Designing an antibody Fv against a Cytophagales transposase

The site on this transposase from Cytophagales poses a problem of mixed chemistry. Acidic side chains lie close to exposed aromatic and aliphatic ones, with basic residues nearby. A binder has to cover the nonpolar surface without burying charges that have no partner.

Target sequence: MFDGASFPKALDEQTFESWLENGRHSRIPFNFLLILWDDIEGEYEPVYVSEREEIHKYDRYTNTPGRQLLVAAYDLYSESRLV

Starting Fv: VH: EVQLVQSGPELKKPGASVKVSCKASGYTAVTYRMNWVRQAPGQGLEWMGWIDIFTGEPTYADDFKGRFVFSLDTSVSTAYLQISSLKAEDTAVYYCERRQLTDNWGQGTLVTVSS VL: DIQVTQSPSSLSASVGDRVTITCITSTDAKLGLNWYQQKPGKVPKLLISGVSTLEPGVPSRFSGSGSGTDFTLTISSLQPEDVATYYCLQRKKGRLTFGQGTKVEIK

Co-folded model of the target and the binder:
Amino acid sequence: MFDGASFPKALDEQTFESWLENGRHSRIPFNFLLILWDDIEGEYEPVYVSEREEIHKYDRYTNTPGRQLLVAAYDLYSESRLV
Amino acid sequence: EVQLVQSGPELKKPGASVKVSCKASGYTAVTYRMNWVRQAPGQGLEWMGWIDIFTGEPTYADDFKGRFVFSLDTSVSTAYLQISSLKAEDTAVYYCERRQLTDNWGQGTLVTVSS
Amino acid sequence: DIQVTQSPSSLSASVGDRVTITCITSTDAKLGLNWYQQKPGKVPKLLISGVSTLEPGVPSRFSGSGSGTDFTLTISSLQPEDVATYYCLQRKKGRLTFGQGTKVEIK
Repeated sequence: MFDGASFPKALDEQTFESWLENGRHSRIPFNFLLILWDDIEGEYEPVYVSEREEIHKYDRYTNTPGRQLLVAAYDLYSESRLV
Repeated sequence: EVQLVQSGPELKKPGASVKVSCKASGYTAVTYRMNWVRQAPGQGLEWMGWIDIFTGEPTYADDFKGRFVFSLDTSVSTAYLQISSLKAEDTAVYYCERRQLTDNWGQGTLVTVSS
Repeated sequence: DIQVTQSPSSLSASVGDRVTITCITSTDAKLGLNWYQQKPGKVPKLLISGVSTLEPGVPSRFSGSGSGTDFTLTISSLQPEDVATYYCLQRKKGRLTFGQGTKVEIK
């Protein structure tokens, strides 16, 4: 379940819903929506992946300056939060 | 892994049009932006803009608002750069680039415009 | 209007020399400053992201530093394989702005 206020910089629910729709209507059968924080741009950015194993590739950059921070990961269809 | 494979070199006359393709293959993770970068012979890198690969909405750098059009064909996972009314100064290598984990560049497409 | 200025435009140095390349941005880059290496006939390769973070596989003789609007790429001991053109890049407000490049040659 989405809770935009739980994000350090609040994420607008309308924006989150649009990202779910984009992923669900993709020709590529994505299964997960990742939400990254870009401290340079001051915004959240979506990334879509098909395999659960791909999620941890984004988590390994958490302590790397200038890289985007993985904030959350959702199952694209159930909306269950995995991270 | 994502691979970006671009179309082959083009030789054109002034006034013609060209369409460079950039096909994404091999993959399971996608950011929403594809960048285009130009490099004229012996010159530096110039960012041309990007296209949102989900909506198809382009964003152009100021110097590239006009004859340069970014588009998508999602049926073949391919982004396009179209240049109309070609001029000699359009002679350059054109790169597509997608940033994911690390940056990933296409191999470049040489467009040569000469009489 | 973001401007990114590199200096010098070119340099020639001996193997083993310490080389520094400077990048000046017109606006505060914070961590949005990257360095690229482009060898002749090759695609650009990201060396350093976030001002100072070495990319995997990049030799430790490369380092980045700076803050605000002033940034430096340093090669502590120049090697023959480092002959290339180096670019800084500022990322801000979705825009990518390259410096004009610095061509590094061996004497």

All structures and outcomes described here are computed, with each variant judged at its predicted interface, and none is measured. The prefixes H: and L: mark the antibody's heavy and light chains, and residues without a prefix belong to the target. Numbering runs sequentially along each chain and follows no antibody convention. The starting Fv is the first lead, and each variant is made from the current lead and compared with it.

1. The replacements are H:V30L in CDR-H1 and L:S49L in the framework. H:Val30 rests against Phe30 and shares a backbone hydrogen bond with Tyr48, while L:Ser49 only grazes Pro65 and Arg67. Predicted affinity rises, and the variant becomes the current lead. H:Leu30 stays against Phe30, and L:Leu49 lies against Gly66 and Arg67, although backbone bonds from CDR-H1 to Tyr48 and Ser50 are lost. Greater nonpolar coverage probably explains the gain, but neither leucine can be credited alone.

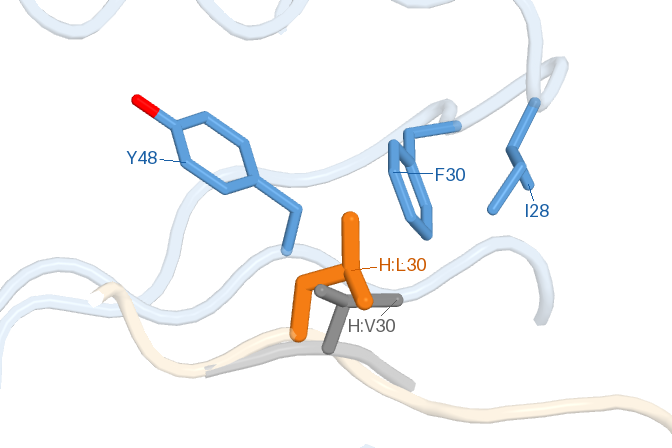
H:V30L beside Ile28, Phe30 and Tyr48, with the old side chain in gray, the new one in orange and the target's residues in blue. The close-ups each come from a single predicted structure, whose polar contacts are dashed; the text counts only contacts that most of the models share.

2. Three CDR-H1 replacements come together: H:L30V, H:T31G and H:Y32E. H:Leu30 contacts Phe30, H:Thr31 brushes Pro46, and H:Tyr32 hydrogen-bonds to Glu43 while lying against Glu45. The variant scores about level with the current lead, which stays. Valine still reaches Phe30, and H:Glu32 settles against Pro46. Elsewhere, contacts with Gln68 and Pro65 appear and one with Lys57 disappears, so gains and losses may cancel.

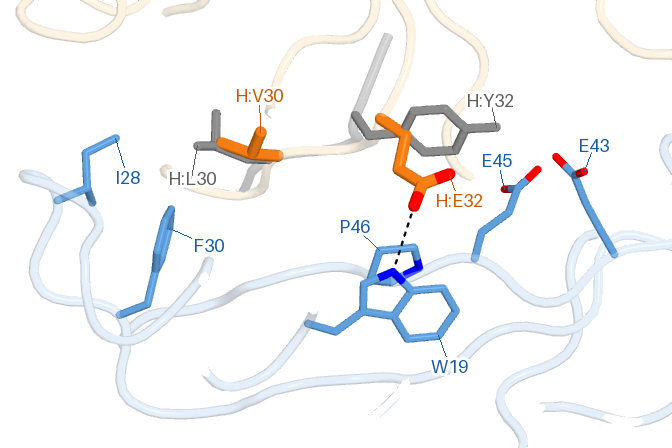
H:L30V and H:Y32E, shown with Ile28, Phe30, Glu43, Glu45 and Pro46.

3. H:R33E in CDR-H1 is paired with L:R91L in CDR-L3. H:Arg33 forms a salt bridge with Glu43, and L:Arg91 forms one with Glu41 while leaning on Ile40. By the model, this variant is far less likely to bind, and it is dropped. No reliable placement on the target emerges. The likely cause is electrostatic, since both positive charges facing the acidic stretch are removed and one becomes negative.

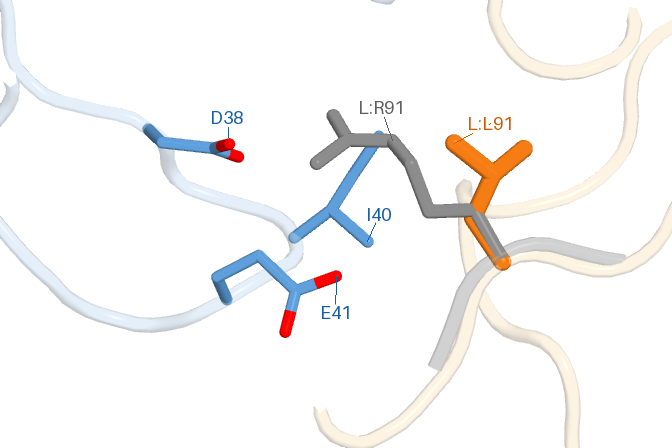
L:R91L near Asp38, Ile40 and Glu41, with the variant superimposed on the earlier design's pose.

4. This variant combines H:L101I in CDR-H3 with L:G32S in CDR-L1. H:Leu101 sits against Lys57 and Tyr58 and hydrogen-bonds through its backbone to Arg67, whereas L:Gly32 scarcely reaches Ile40. Predicted affinity decreases, so the lead is unchanged. H:Ile101 keeps the side-chain contacts and adds Tyr61 but lacks the bond to Arg67, and L:Ser32 now meets Ile40. Branching near the backbone may suit CDR-H3 poorly, though the serine could equally be responsible.

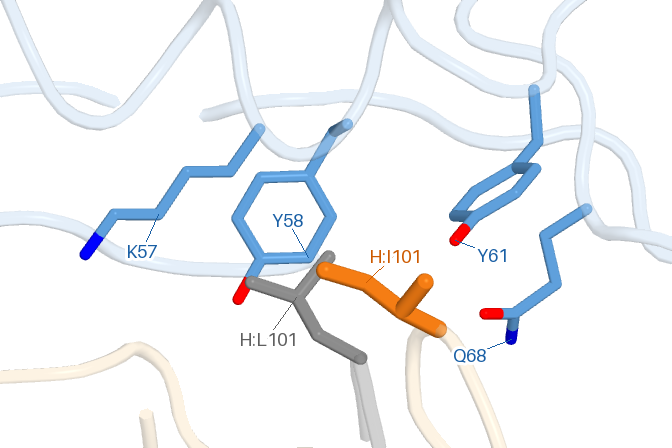
H:L101I among Lys57, Tyr58, Tyr61 and Gln68.

5. H:Y32E is joined by L:L31K in CDR-L1 and the reversion L:L49S. H:Tyr32 engages Glu43 and Glue45's carbon chain, L:Leu31 lightly touches Ile40, Pro65 and Gly66, and L:Leu49 covers Gly66 and Arg67. The variant scores far below the current lead and is set aside. The model cannot settle on a bound arrangement. Because H:Y32E was tolerated in variant 2, suspicion falls on the loss of the light-chain leucines beside the Pro65 loop.

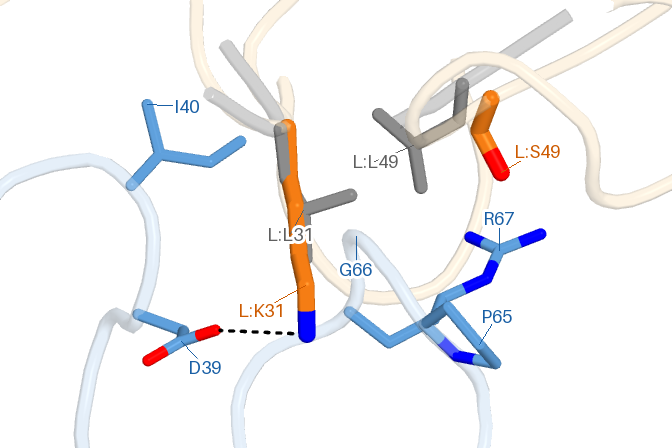
L:L31K and L:L49S, shown with Ile40, Pro65, Gly66 and Arg67.

6. The heavy chain receives H:Y27F and H:Y32Q in CDR-H1 and H:R99E in CDR-H3. H:Tyr27 skims Ile28, Phe30, Val49, Ser50 and Glu54, H:Tyr32 contacts Glu43 and Glu45, and H:Arg99 just reaches Arg67. Predicted affinity falls sharply, and the lead stands. The resulting complex is too uncertain to interpret. A charge reversal could be unfavorable against so acidic a target, but the known contacts do not single out a cause.

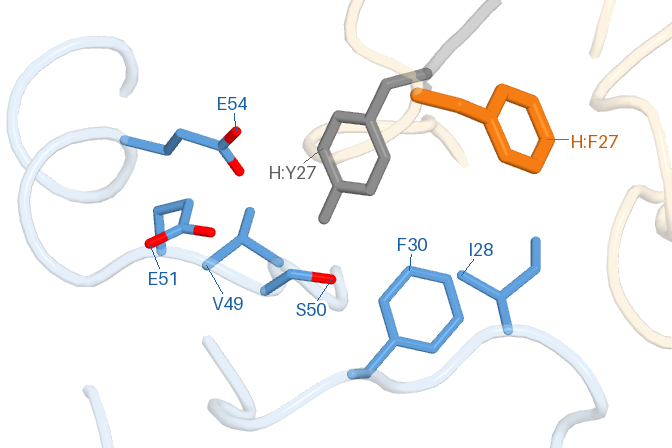
H:Y27F near Ile28, Phe30, Val49, Ser50 and Glu54.

7. Here H:R33E accompanies H:Q100F in CDR-H3 and L:L49P. H:Arg33 pairs with Glu43, H:Gln100 touches and hydrogen-bonds to Tyr58, and L:Leu49 lies over Gly66 and Arg67. The variant is predicted to bind much worse and is not kept. Again there is no dependable bound structure. Glutamate would be expected to repel Glu43, phenylalanine cannot supply the side-chain hydrogen bond, and proline may distort the framework.

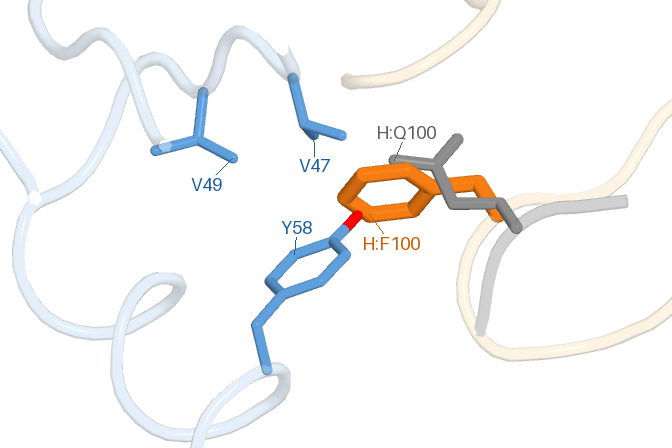
H:Q100F beside Val47, Val49 and Tyr58, with the variant superimposed on the earlier design's pose.

8. H:T31G and H:Y32E return, now with H:D52N in CDR-H2. H:Thr31 brushes Pro46, H:Tyr32 engages Glu43 and Glu45, and H:Asp52 has no consistent target contact. The variant scores above the current lead and takes its place. H:Glu32 rests on Pro46, and H:Thr28 regains its backbone bond with Ser50, while H:Gln100 loses its bond to Tyr58. H:Asn52 makes no lasting contact, but removing the aspartate may offset the charge added at H:32. This variant differs from variant 2 in having both H:Asn52 and H:Leu30, so either could account for the better result.

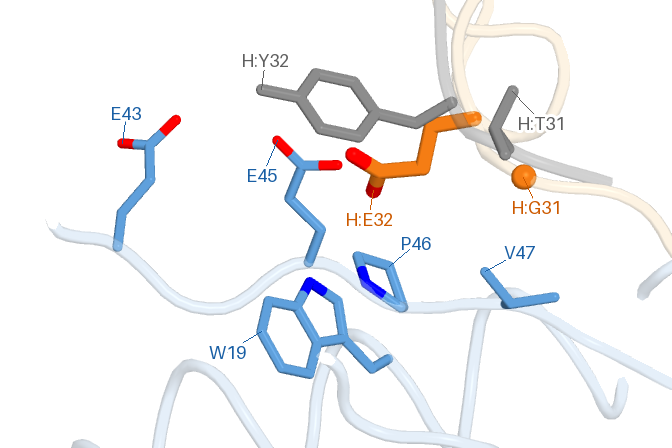
H:Y32E and H:T31G, shown with Glu43, Glu45, Pro46 and Val47.

9. The replacements are H:R99H, H:L101I and, in CDR-L2, L:T53I. H:Arg99 has no regular partner on the target, H:Leu101 contacts Lys57 and Tyr58, and L:Thr53 touches Thr64 and hydrogen-bonds to the backbone of Pro65. Predicted affinity falls, and none of the three is retained. Both isoleucines preserve the nonpolar contacts, but L:Ile53 has no hydroxyl to offer Pro65. That lost bond is a plausible cause, as is H:L101I, which variant 4 also carries.

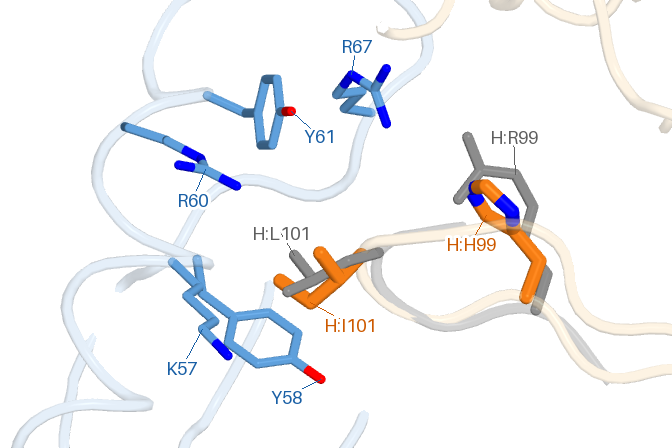
H:L101I and H:R99H near Lys57, Tyr58, Tyr61 and Arg67.

10. H:L30E is combined with L:E55P in CDR-L2. H:Leu30 lies against Phe30 and bonds to the Tyr48 backbone, and L:Glu55 forms a salt bridge with Arg67. The model makes binding far less likely, so the lead remains. H:Glu30 keeps both contacts but puts a carboxylate against an aromatic ring, where shedding water is probably costly. The Arg67 salt bridge disappears, as do CDR-H1 contacts with Ile28 and Ser50.

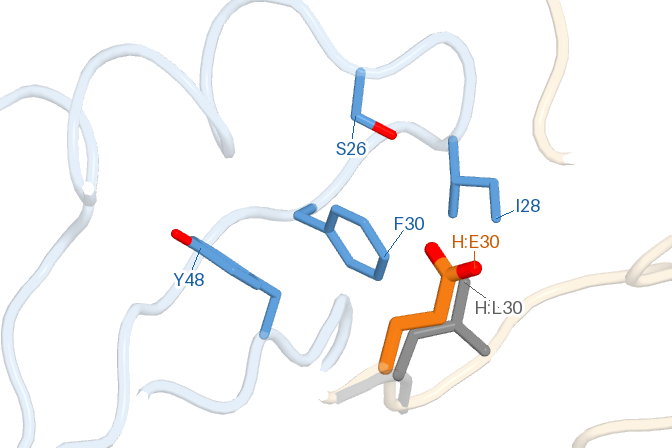
H:L30E beside Ile28, Phe30 and Tyr48.

11. This variant carries H:L101Y, L:E55D and L:R91L. H:Leu101 touches Lys57 and Tyr58, L:Glu55 pairs with Arg67, and L:Arg91 bridges to Asp38 and Glu41 while resting on Ile40. It scores well below the current lead, a large loss, and is discarded. H:Tyr101 adds a hydrogen bond and close contact with Tyr61, and L:Asp55 preserves the salt bridge, but L:Leu91 only grazes Ile40 and Glu41. Leaving the acidic residues without their arginine is the likeliest explanation.

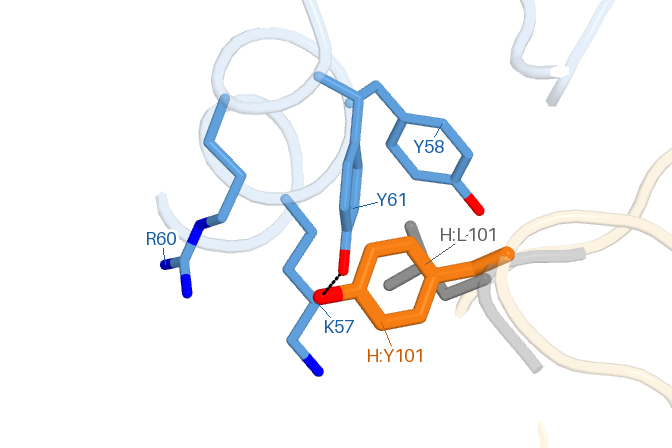
H:L101Y among Lys57, Tyr58, Arg60 and Tyr61.

12. H:F54Y in CDR-H2 comes with H:Q100K. H:Phe54 nestles against Asn22 and Tyr48, and H:Gln100 makes only slight contact with Val47 and Tyr58. Predicted affinity decreases greatly, and the lead holds. H:Tyr54 leaves Asn22, meets Phe30 and Val47, and hydrogen-bonds to the Tyr48 backbone, while H:Lys100 merely brushes Gln68. Despite new contacts from H:Tyr27 and H:Arg99, CDR-H1 loses its hold on Ile28, Phe30 and Ser50. The heavy chain appears to shift to a poorer fit, which either replacement could provoke.

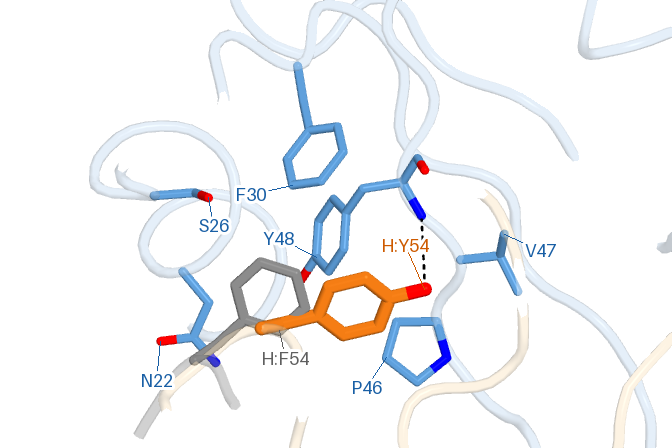
H:F54Y, shown with Asn22, Phe30, Val47 and Tyr48.

13. The light chain receives L:E55S and, in CDR-L3, L:K93L. L:Glu55 pairs with Arg67, and the backbone of L:Lys93 hydrogen-bonds to Glu41. This variant is predicted to bind worse and is not carried forward. L:Leu93 still bonds to Glu41 through its backbone, but L:Ser55 has no lasting target contact. A backbone bond to Ser50 is lost and a bond to Gly66 gained. The decline may reflect the missing salt bridge, the removal of positive charge near the acidic stretch, or both.

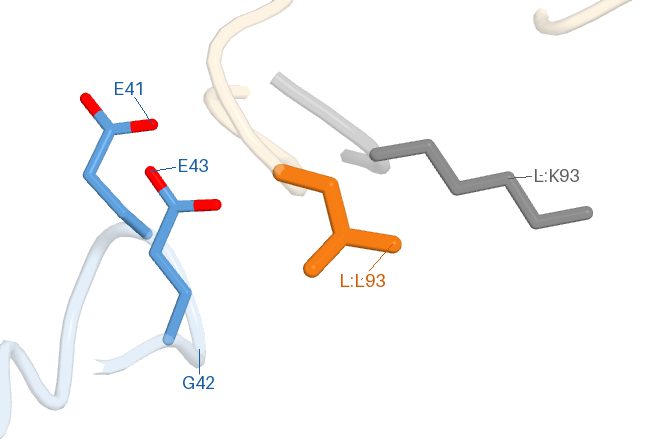
L:K93L near Glu41, Gly42 and Glu43, with the earlier binder superimposed on the new pose.

14. CDR-L3 is altered by L:R91A and L:G94V. L:Arg91 engages Asp38, Ile40 and Glu41, and the L:Gly94 backbone hydrogen-bonds to Glu41. Predicted affinity falls steeply, leaving the lead in place. The model offers no trustworthy complex. Alanine can neither reach nor neutralize the carboxylates, which fits the results of variants 3 and 11, although valine may also strain the loop.

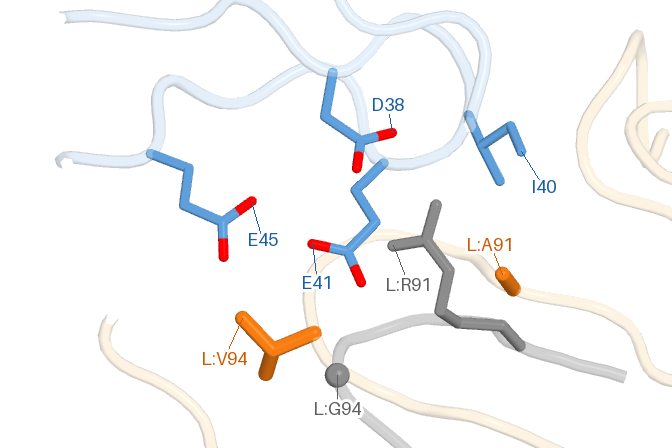
L:R91A and L:G94V beside Asp38, Ile40, Glu41 and Glu45.

15. H:L30Y is paired with L:G94R. H:Leu30 contacts Phe30 and the Tyr48 backbone, and L:Gly94 bonds to Glu41. Predicted affinity increases, and the variant becomes the current lead. H:Tyr30 keeps the old contacts and extends to Ile28, while L:Arg94 keeps the backbone bond and adds a salt bridge with Glu43. H:Gln100 now meets Val47 and bonds again to Tyr58, although the Ser50 backbone bond and the Arg67 salt bridge are lost. Wider nonpolar coverage and better charge pairing may both contribute.

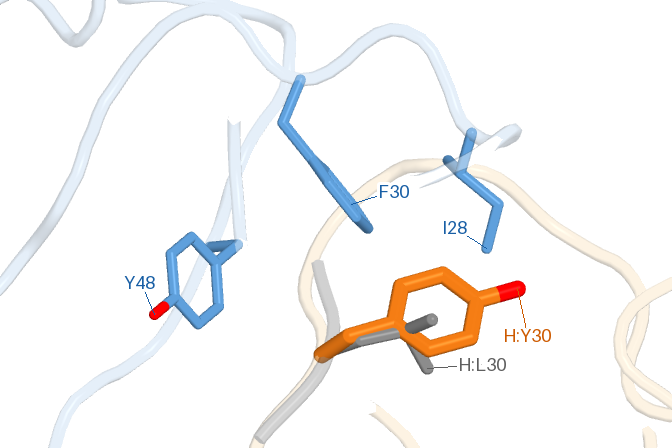
H:L30Y against Ile28, Phe30 and Tyr48.

Variant 15 is the best design overall. It scores far above the starting Fv, and its interface is predicted with confidence. Relative to the start, it carries H:V30Y, H:T31G, H:Y32E, H:D52N, L:S49L and L:G94R.

Final Fv: VH: EVQLVQSGPELKKPGASVKVSCKASGYTAYGERMNWVRQAPGQGLEWMGWINIFTGEPTYADDFKGRFVFSLDTSVSTAYLQISSLKAEDTAVYYCERRQLTDNWGQGTLVTVSS VL: DIQVTQSPSSLSASVGDRVTITCITSTDAKLGLNWYQQKPGKVPKLLILGVSTLEPGVPSRFSGSGSGTDFTLTISSLQPEDVATYYCLQRKKRRLTFGQGTKVEIK

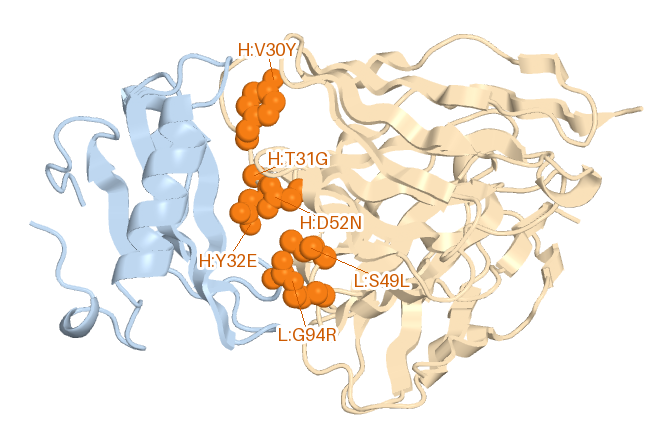
The whole final complex, with the target in pale blue, the binder in pale orange and the side chains that differ from the start as orange spheres.

The predictions favor long, positively charged side chains facing the target's acidic stretch. In the final design, L:Arg91 pairs with Asp38 and Glu41, L:Arg94 with Glu43, and H:Arg33 with Glu45, while the backbone of CDR-L3 also bonds to Glu41. Every variant that replaces H:Arg33 or L:Arg91 scores far lower, though always in company with other replacements.

On the less charged surfaces, the predictions favor a large nonpolar or aromatic residue at H:30 over Ile28 and Phe30, phenylalanine at H:54 against Phe30 and Tyr48, and leucine at H:101 against Lys57 and Tyr58. Leucines at L:31 and L:49 cover the loop from Pro65 to Arg67. Neutral hydrogen-bonding groups complete the fit, with H:Gln100 serving Tyr58 and L:Thr53 the Pro65 backbone. Glutamate remains the preferred residue at L:55, even though its salt bridge is absent from the final model.

The changes to avoid, by these predictions, are removing or reversing positive charge opposite the acidic stretch, placing a carboxylate against Phe30, and stripping nonpolar cover from the Pro65 loop. An added contact is not enough in itself, since several variants gain one and still score below the lead.